# Mutating a minibinder against UPF0122 protein C7B45_09125

The target is the Sulfobacillus UPF0122 protein C7B45_09125.

Target sequence: MPAGDRVRAGLLFDLYGALLTEHQQDVWQLYYLDDWSLAEIGVAQQISRAAVHDLLERTERILEDYEQRLGLLRAHERRVRYLSDALKQIGQLQADDHRVLAARAAIRQLAQEEGLSDV

Starting binder sequence: SAEEELVDKYPDSPEVKKAFRLLQLKLRAKFAERKKDKGLPLTEAEKKVVAEVQRRKDENPEEYDFAERIGIRIRDRMADRDGDRDRDRDRDR

In silico complex, binder last:
Amino acid sequence: MPAGDRVRAGLLFDLYGALLTEHQQDVWQLYYLDDWSLAEIGVAQQISRAAVHDLLERTERILEDYEQRLGLLRAHERRVRYLSDALKQIGQLQADDHRVLAARAAIRQLAQEEGLSDV
Amino acid sequence: SAEEELVDKYPDSPEVKKAFRLLQLKLRAKFAERKKDKGLPLTEAEKKVVAEVQRRKDENPEEYDFAERIGIRIRDRMADRDGDRDRDRDRDR
């Protein structure tokens, strides 16, 4: 799996991992979060390397299907994009207008709820 | 049921989001505790998650009971809509 897919794998696991079976959770954690090789996982789980690969593929399909049906990651990413754009636009306005300051504060509050800024 | 209505109609509701967060924290705590049992050091984030889950269970155990029921309903609804229950095939087994 490419390294870039680790970020998505982690995000999907954060959203939907609790809905997986324990065996799926364990193998996903070891591979994507703990960075174990397929061979190492196979030894630890007492299954073949091929079985580990097949389990990861099936688990990926399950997580992506949850996202296709529920869209929680896409909704989060959409909110991040809108909030980032709003902060950029507000940053281009002069800050001495109380309406700009109020709008900026509201957008920062929403961004904090999405985890975009330090809290 | 109330849980089915929340899951089907309001998947982004505060109640469903809280349930997911609680379940996510419990899952992370599970793996952190297994790591600790194997003698491996925990990160600061892992320590915080373990402590938070324990605090919530001590202070309000009903919170996790509700979250688990929400999780069950989500799994059931996904299986029904995929047709997994409607077919003999079992892709997960």

Every structure and every change in binding described here is a computed prediction, not a measurement.

## Helix 4 and the target's nonpolar side chains

In the binder's helix 4, Ile74 rests against target Leu19. Is the Ile74Leu variant better, worse or tied with the start?

Better, by prediction. Leu74 still meets target Leu19, but the binder shifts, and its Tyr10 and Phe20 reach target Leu70 and Leu15, respectively. Moving the side chain's branch point may let the helices settle more comfortably. This variant becomes the template, the best design so far, on which new trials are built and judged.

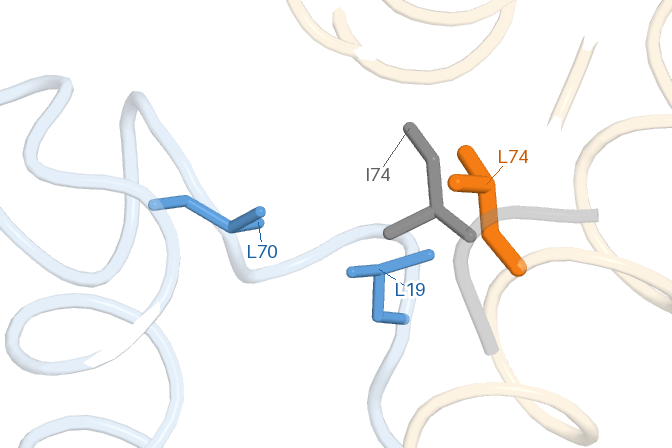
Ile74Leu beside target Leu19 and Leu70, with the old side chain gray, the new one orange and target residues blue. Throughout, dashed lines are the polar contacts of just the one model drawn; the text counts only contacts that most of the models share.

Binder Met78, a turn along, lies against target Tyr66 and Arg69. Should Met78Gln be avoided in this template?

Yes, predicted binding drops sharply. Gln78 touches target Ile62 and Tyr66 and hydrogen-bonds to Asp65, but leaves Arg69. The binder also shifts, bringing its Arg77 near that target arginine, so repulsion and lost packing may outweigh the new bond in this setting.

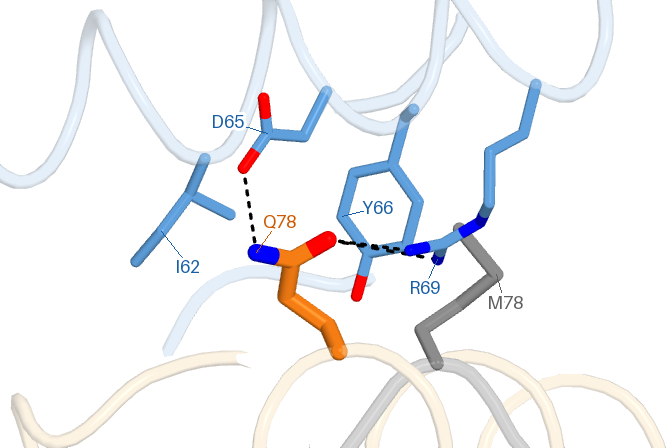
Met78Gln with target Ile62, Asp65, Tyr66 and Arg69.

## Helix 2 and its partners

Leu27, in binder helix 2, contacts target Phe13, Gly17 and Gln25. Is Leu27Asn a neutral mutation?

No, it is predicted to be detrimental here. Asn27 touches only target Ala18, and binder Gln24 loses hydrogen bonds to the target backbone as the pose moves. The cost may lie partly in disturbing this neighbor.

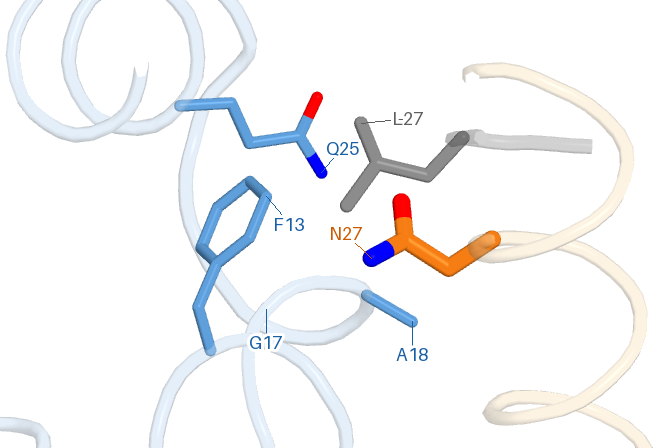
Leu27Asn with target Phe13, Gly17, Ala18 and Gln25.

Binder Phe20 nestles among target Leu15, Tyr16, Leu19 and Leu72, while binder Gln24 hydrogen-bonds to the target backbone at Phe13, Asp14, Leu15 and Ala18. Binder Asp84, in helix 4, has no lasting partner. Do Phe20Tyr, Gln24Val and Asp84Glu together rank better, worse or level?

Far worse, with no reliable binding arrangement predicted. Valine cannot make glutamine's side-chain hydrogen bonds, a plausible cause that this trial does not isolate.

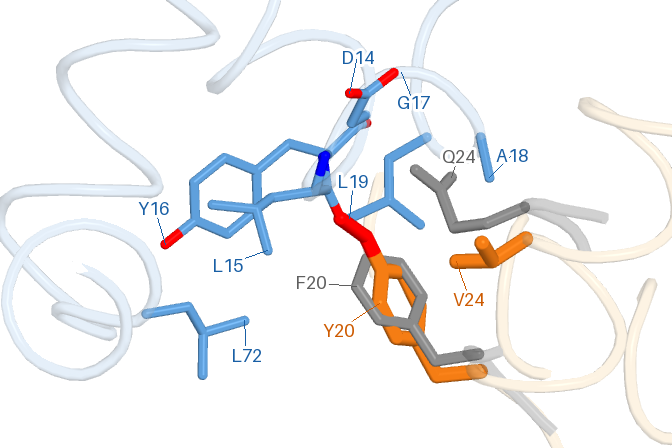
Phe20Tyr and Gln24Val with target Asp14 through Leu19 and Leu72.

Binder Leu23 grazes target Ala18, binder Phe31 covers target Phe13, Gln25, Asp26 and Gln29, and binder Leu74 meets target Leu19. Should the combination of Leu23Trp, Phe31Gly and Leu74Ile be avoided?

Yes, computed binding falls steeply, and the binder's placement becomes uncertain. Tryptophan may crowd the interface, glycine removes a ring and may loosen the helix, and isoleucine reverses the earlier helpful mutation.

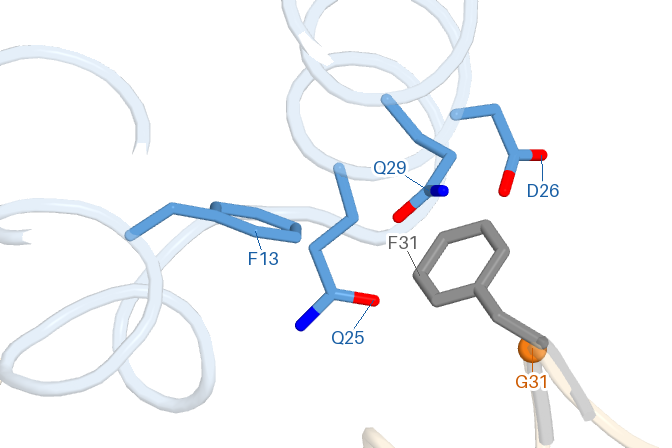
Phe31Gly, overlaid on the template's pose, with target Phe13, Gln25, Asp26 and Gln29.

Binder Lys30 forms salt bridges from helix 2 to target Glu22 and Asp26 and hydrogen-bonds to target Gln25. Does Lys30Asp leave binding unchanged?

No, binding is expected to weaken. Asp30 finds no stable contact, and the binder shifts. A short, negative side chain probably cannot replace a long, positive one opposite this acidic patch.

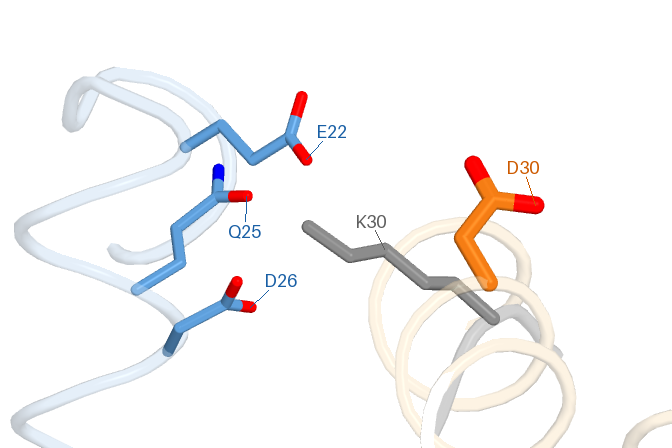
Lys30Asp with target Glu22, Gln25 and Asp26.

On the binder, Phe20 fills a nonpolar patch, Leu23 brushes target Ala18, and Lys30 pairs with the target's acids. Are Phe20Ile, Leu23Pro and Lys30Asn together a gain, a loss or a tie?

A large predicted loss, leaving no dependable model of the complex. Proline may disrupt helix 2, though losing the ring and the positive charge could also matter.

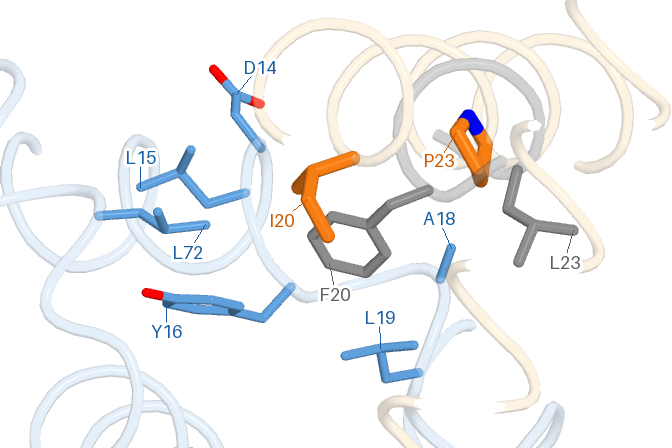
Phe20Ile and Leu23Pro with target Leu15, Tyr16, Ala18, Leu19 and Leu72.

Binder Leu27 and Phe31 both touch target Phe13 and Gln25, while Arg75, in binder helix 4, hydrogen-bonds to the backbone of target Ala18 and Leu19. Are Leu27Ala, Phe31Met and Arg75Leu a set to avoid?

Yes, modelled binding is far poorer, and no convincing pose emerges. Reduced packing and the loss of arginine's hydrogen bonds are both possible causes.

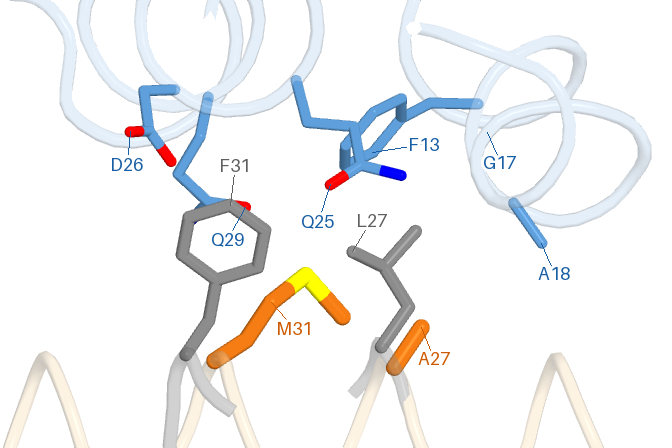
Phe31Met and Leu27Ala, overlaid on the template's pose, with target Phe13, Gly17, Gln25 and Gln29.

Binder Tyr10, in a loop, touches target Leu70. In binder helix 2, Arg28 forms a salt bridge with target Asp14, and Phe31 covers the patch around target Phe13. Is combining Tyr10Phe, Arg28Phe and Phe31His neutral?

Yes, the prediction is about the same, so the template stays. Phe10 keeps its contact, Phe28 has no steady partner, and His31 meets target Gln29 and Leu33. New contacts, including a hydrogen bond from binder Arg34 to target Gln29, may offset the losses.

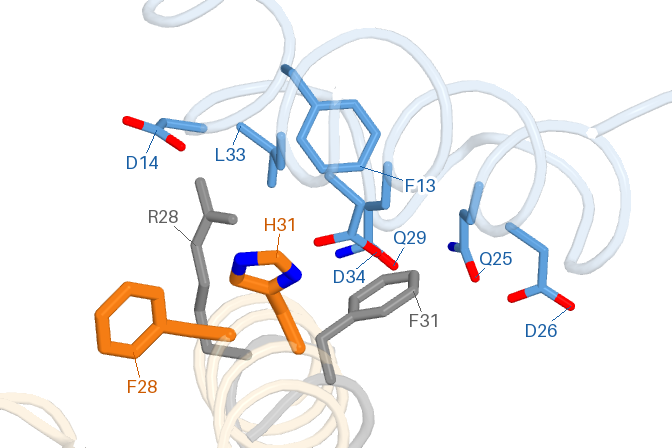
Phe31His and Arg28Phe with target Phe13, Asp14, Gln29 and Leu33.

## Around target Ala18 and Leu19

Binder Phe20 and Leu74 both lean on target Leu19, and binder Leu27 lies over target Phe13 and Gly17. Does a variant with Phe20Lys, Leu27Ala and Leu74Ala come out ahead, behind or even?

Far behind in the prediction, without a well-defined complex. Adding a charge at a nonpolar patch while trimming both leucines probably sacrifices too much packing.

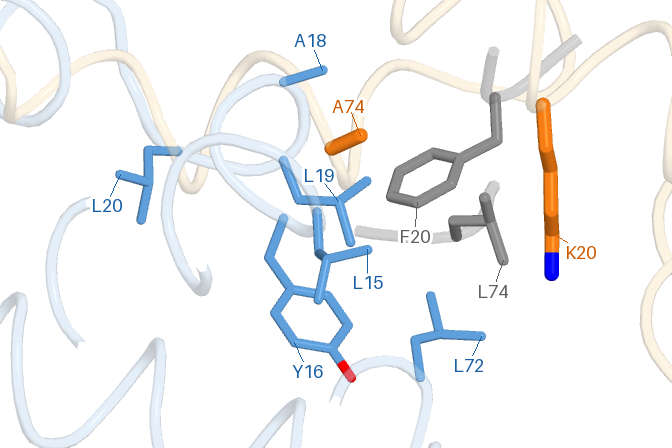
Phe20Lys and Leu74Ala, overlaid on the template's pose, with target Leu15, Tyr16, Leu19 and Leu72.

Binder Gln24 and Arg75 both hydrogen-bond to the target backbone, whereas Asp82, in binder helix 4, only skims target Arg69. Should Gln24Leu, Arg75Val and Asp82Glu be avoided as a group?

Yes, expected binding drops greatly, and the binder cannot be placed reliably. Backbone groups need polar partners, so putting hydrocarbon side chains at both 24 and 75 is a likely cause.

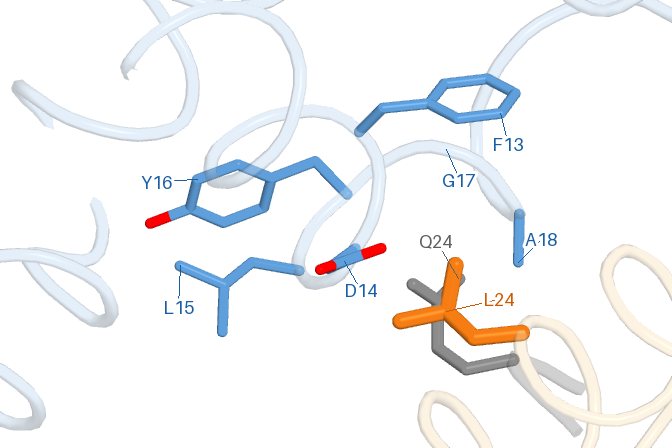
Gln24Leu, overlaid on the template's pose, with target Phe13 through Ala18.

While binder Gln24 holds the target backbone, binder Phe31 and Met78 rest on patches around target Phe13 and Tyr66, respectively. Are Gln24Val, Phe31His and Met78Val neutral together?

No, they are predicted to be very harmful, with no trustworthy pose. His31 appears in the earlier tie, which points tentatively toward the valines, both short and less suited to helices than the residues they replace.

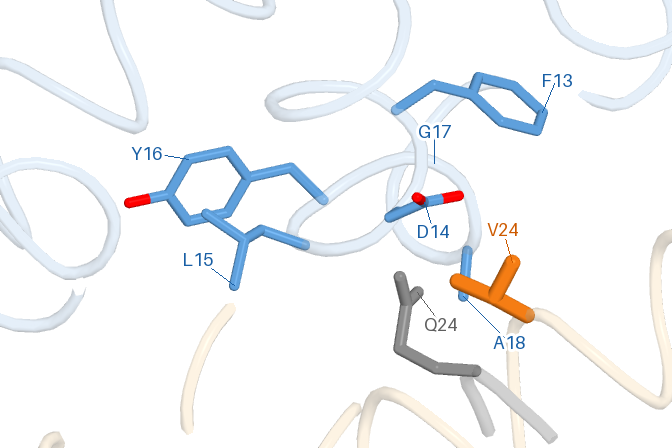
Gln24Val with target Phe13 through Ala18.

Binder Arg75 donates hydrogen bonds to the backbone of target Ala18 and Leu19. Is Arg75Tyr alone better, worse or a tie?

Far worse, by computation, and no clear binding mode remains. A stiff aromatic ring probably cannot reproduce the way arginine's flexible chain delivers donors to backbone oxygens.

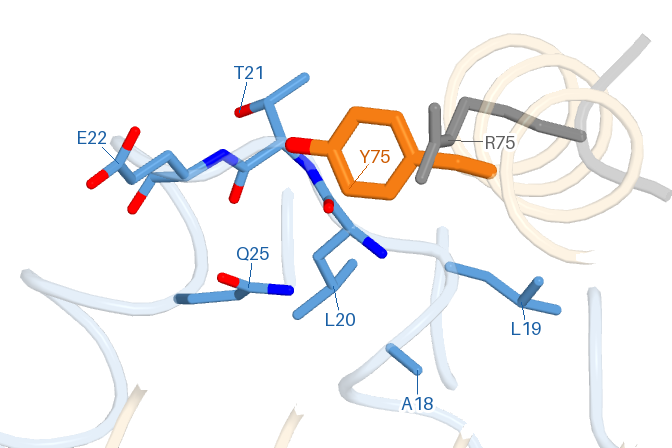
Arg75Tyr, overlaid on the template's pose, with target Ala18 through Glu22 and Gln25.

## Across helices 2 and 4

Binder Phe20 sits among target Leu15, Tyr16, Leu19 and Leu72, and binder Met78 against target Tyr66 and Arg69. Glu33, in binder helix 2, has no regular target contact. Should the combination of Phe20Leu, Glu33Lys and Met78Gln be avoided?

No, it boosts predicted binding and becomes the template. Leu20 touches target Leu19, Lys33 stays unengaged, and Gln78 hydrogen-bonds to target Asp65 while contacting Tyr66. The binder shifts, bringing its Pro11 onto target Leu70 and its Lys17 onto target Leu72. Since Met78Gln alone fares so poorly, its companions apparently accommodate it or outweigh its cost, but their roles cannot be separated.

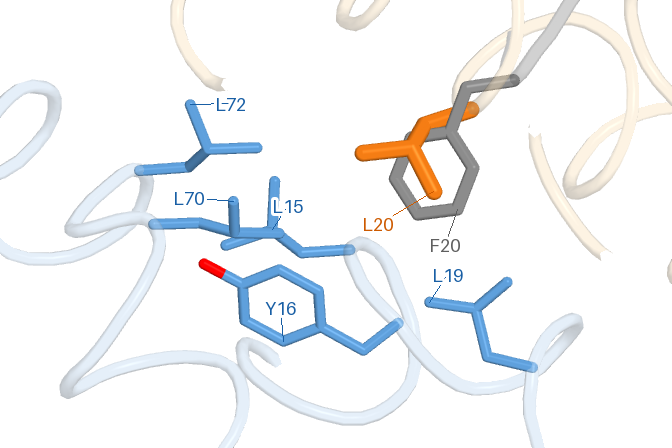
Phe20Leu with target Leu15, Tyr16, Leu19, Leu70 and Leu72.

Binder Leu27 now contacts target Phe13, Gly17, Ala18 and Gln25, while Val49 and Val53, in binder helix 3, have no steady target partners. Are Leu27Asn, Val49Ala and Val53Leu jointly neutral?

No, they are predicted to be beneficial, and all enter the template. Asn27 hydrogen-bonds to the backbone of target Phe13 and touches Gly17 and Ala18, while binder Leu20 trades target Leu19 for Leu70 and Leu72. That hydrogen bond is absent in the earlier Leu27Asn trial, so this template may position asparagine better. Ala49 and Leu53 remain off the interface but could contribute indirectly.

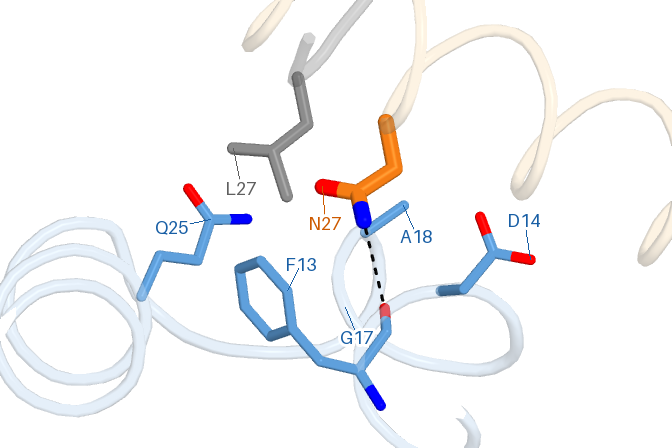
Leu27Asn with target Phe13, Asp14, Gly17, Ala18 and Gln25.

In this template, binder Arg75 bonds to the backbone of target Ala18 and lies along target Leu19. Does Arg75Trp win, lose or tie?

It loses heavily in the prediction. Trp75 touches target Thr21 instead, and binder Arg81 and Arg85 lose packing against target Asp65 and Arg61. As with tyrosine, a ring seems unable to replace arginine's backbone bonding.

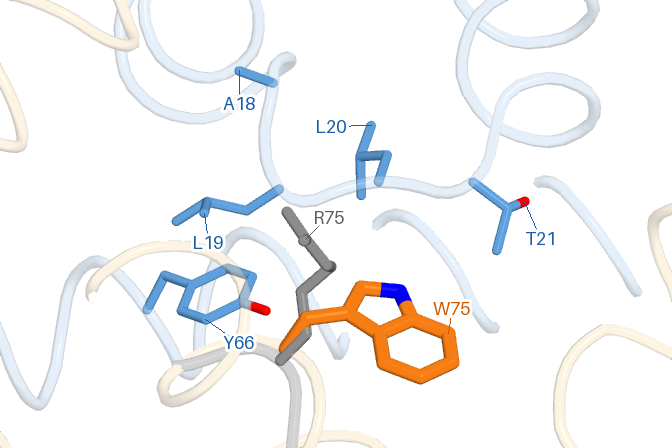
Arg75Trp with target Ala18, Leu19, Thr21 and Tyr66.

## The whole interface

The best design carries Phe20Leu, Leu27Asn, Glu33Lys, Val49Ala, Val53Leu, Ile74Leu and Met78Gln. It is predicted to bind far better than the start, with a confidently modelled interface.

Final binder sequence: SAEEELVDKYPDSPEVKKALRLLQLKNRAKFAKRKKDKGLPLTEAEKKAVAELQRRKDENPEEYDFAERIGIRLRDRQADRDGDRDRDRDRDR

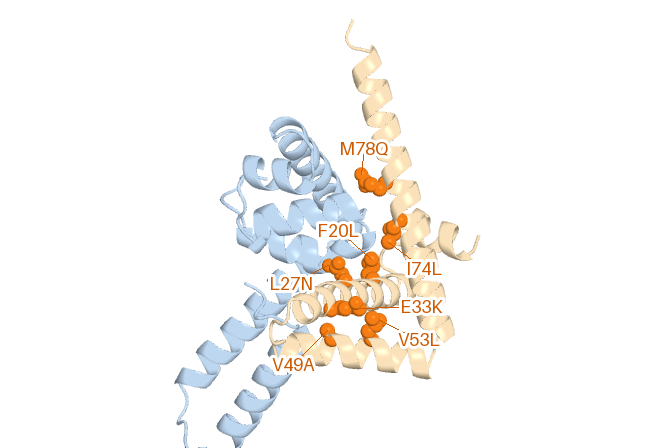
The final complex, with the target pale blue, the binder pale orange and side chains that differ from the start as orange spheres.

The predictions favor a binder that offers hydrogen bonds to the target backbone between Phe13 and Leu19. Binder Arg75 has the clearest support. Binder Gln24, which ends up bonding to target Asp14, also looks valuable, though it is only replaced alongside other mutations. Positive side chains suit the target's acids: binder Lys30 and Arg34 face target Glu22 and Asp26, while binder Arg28's bridge to target Asp14 appears more dispensable.

For packing, the predictions favor leucine at binder position 74, a nonpolar residue such as leucine at 20, and a ring at 31. Binder Asn27 and Gln78 depend on context, each losing alone but belonging to an improved combination. The predictions argue against aromatics at 75 and an acid at 30 and, less directly, against nonpolar residues at 24, proline or glycine within helix 2, and trimming several packing side chains at once.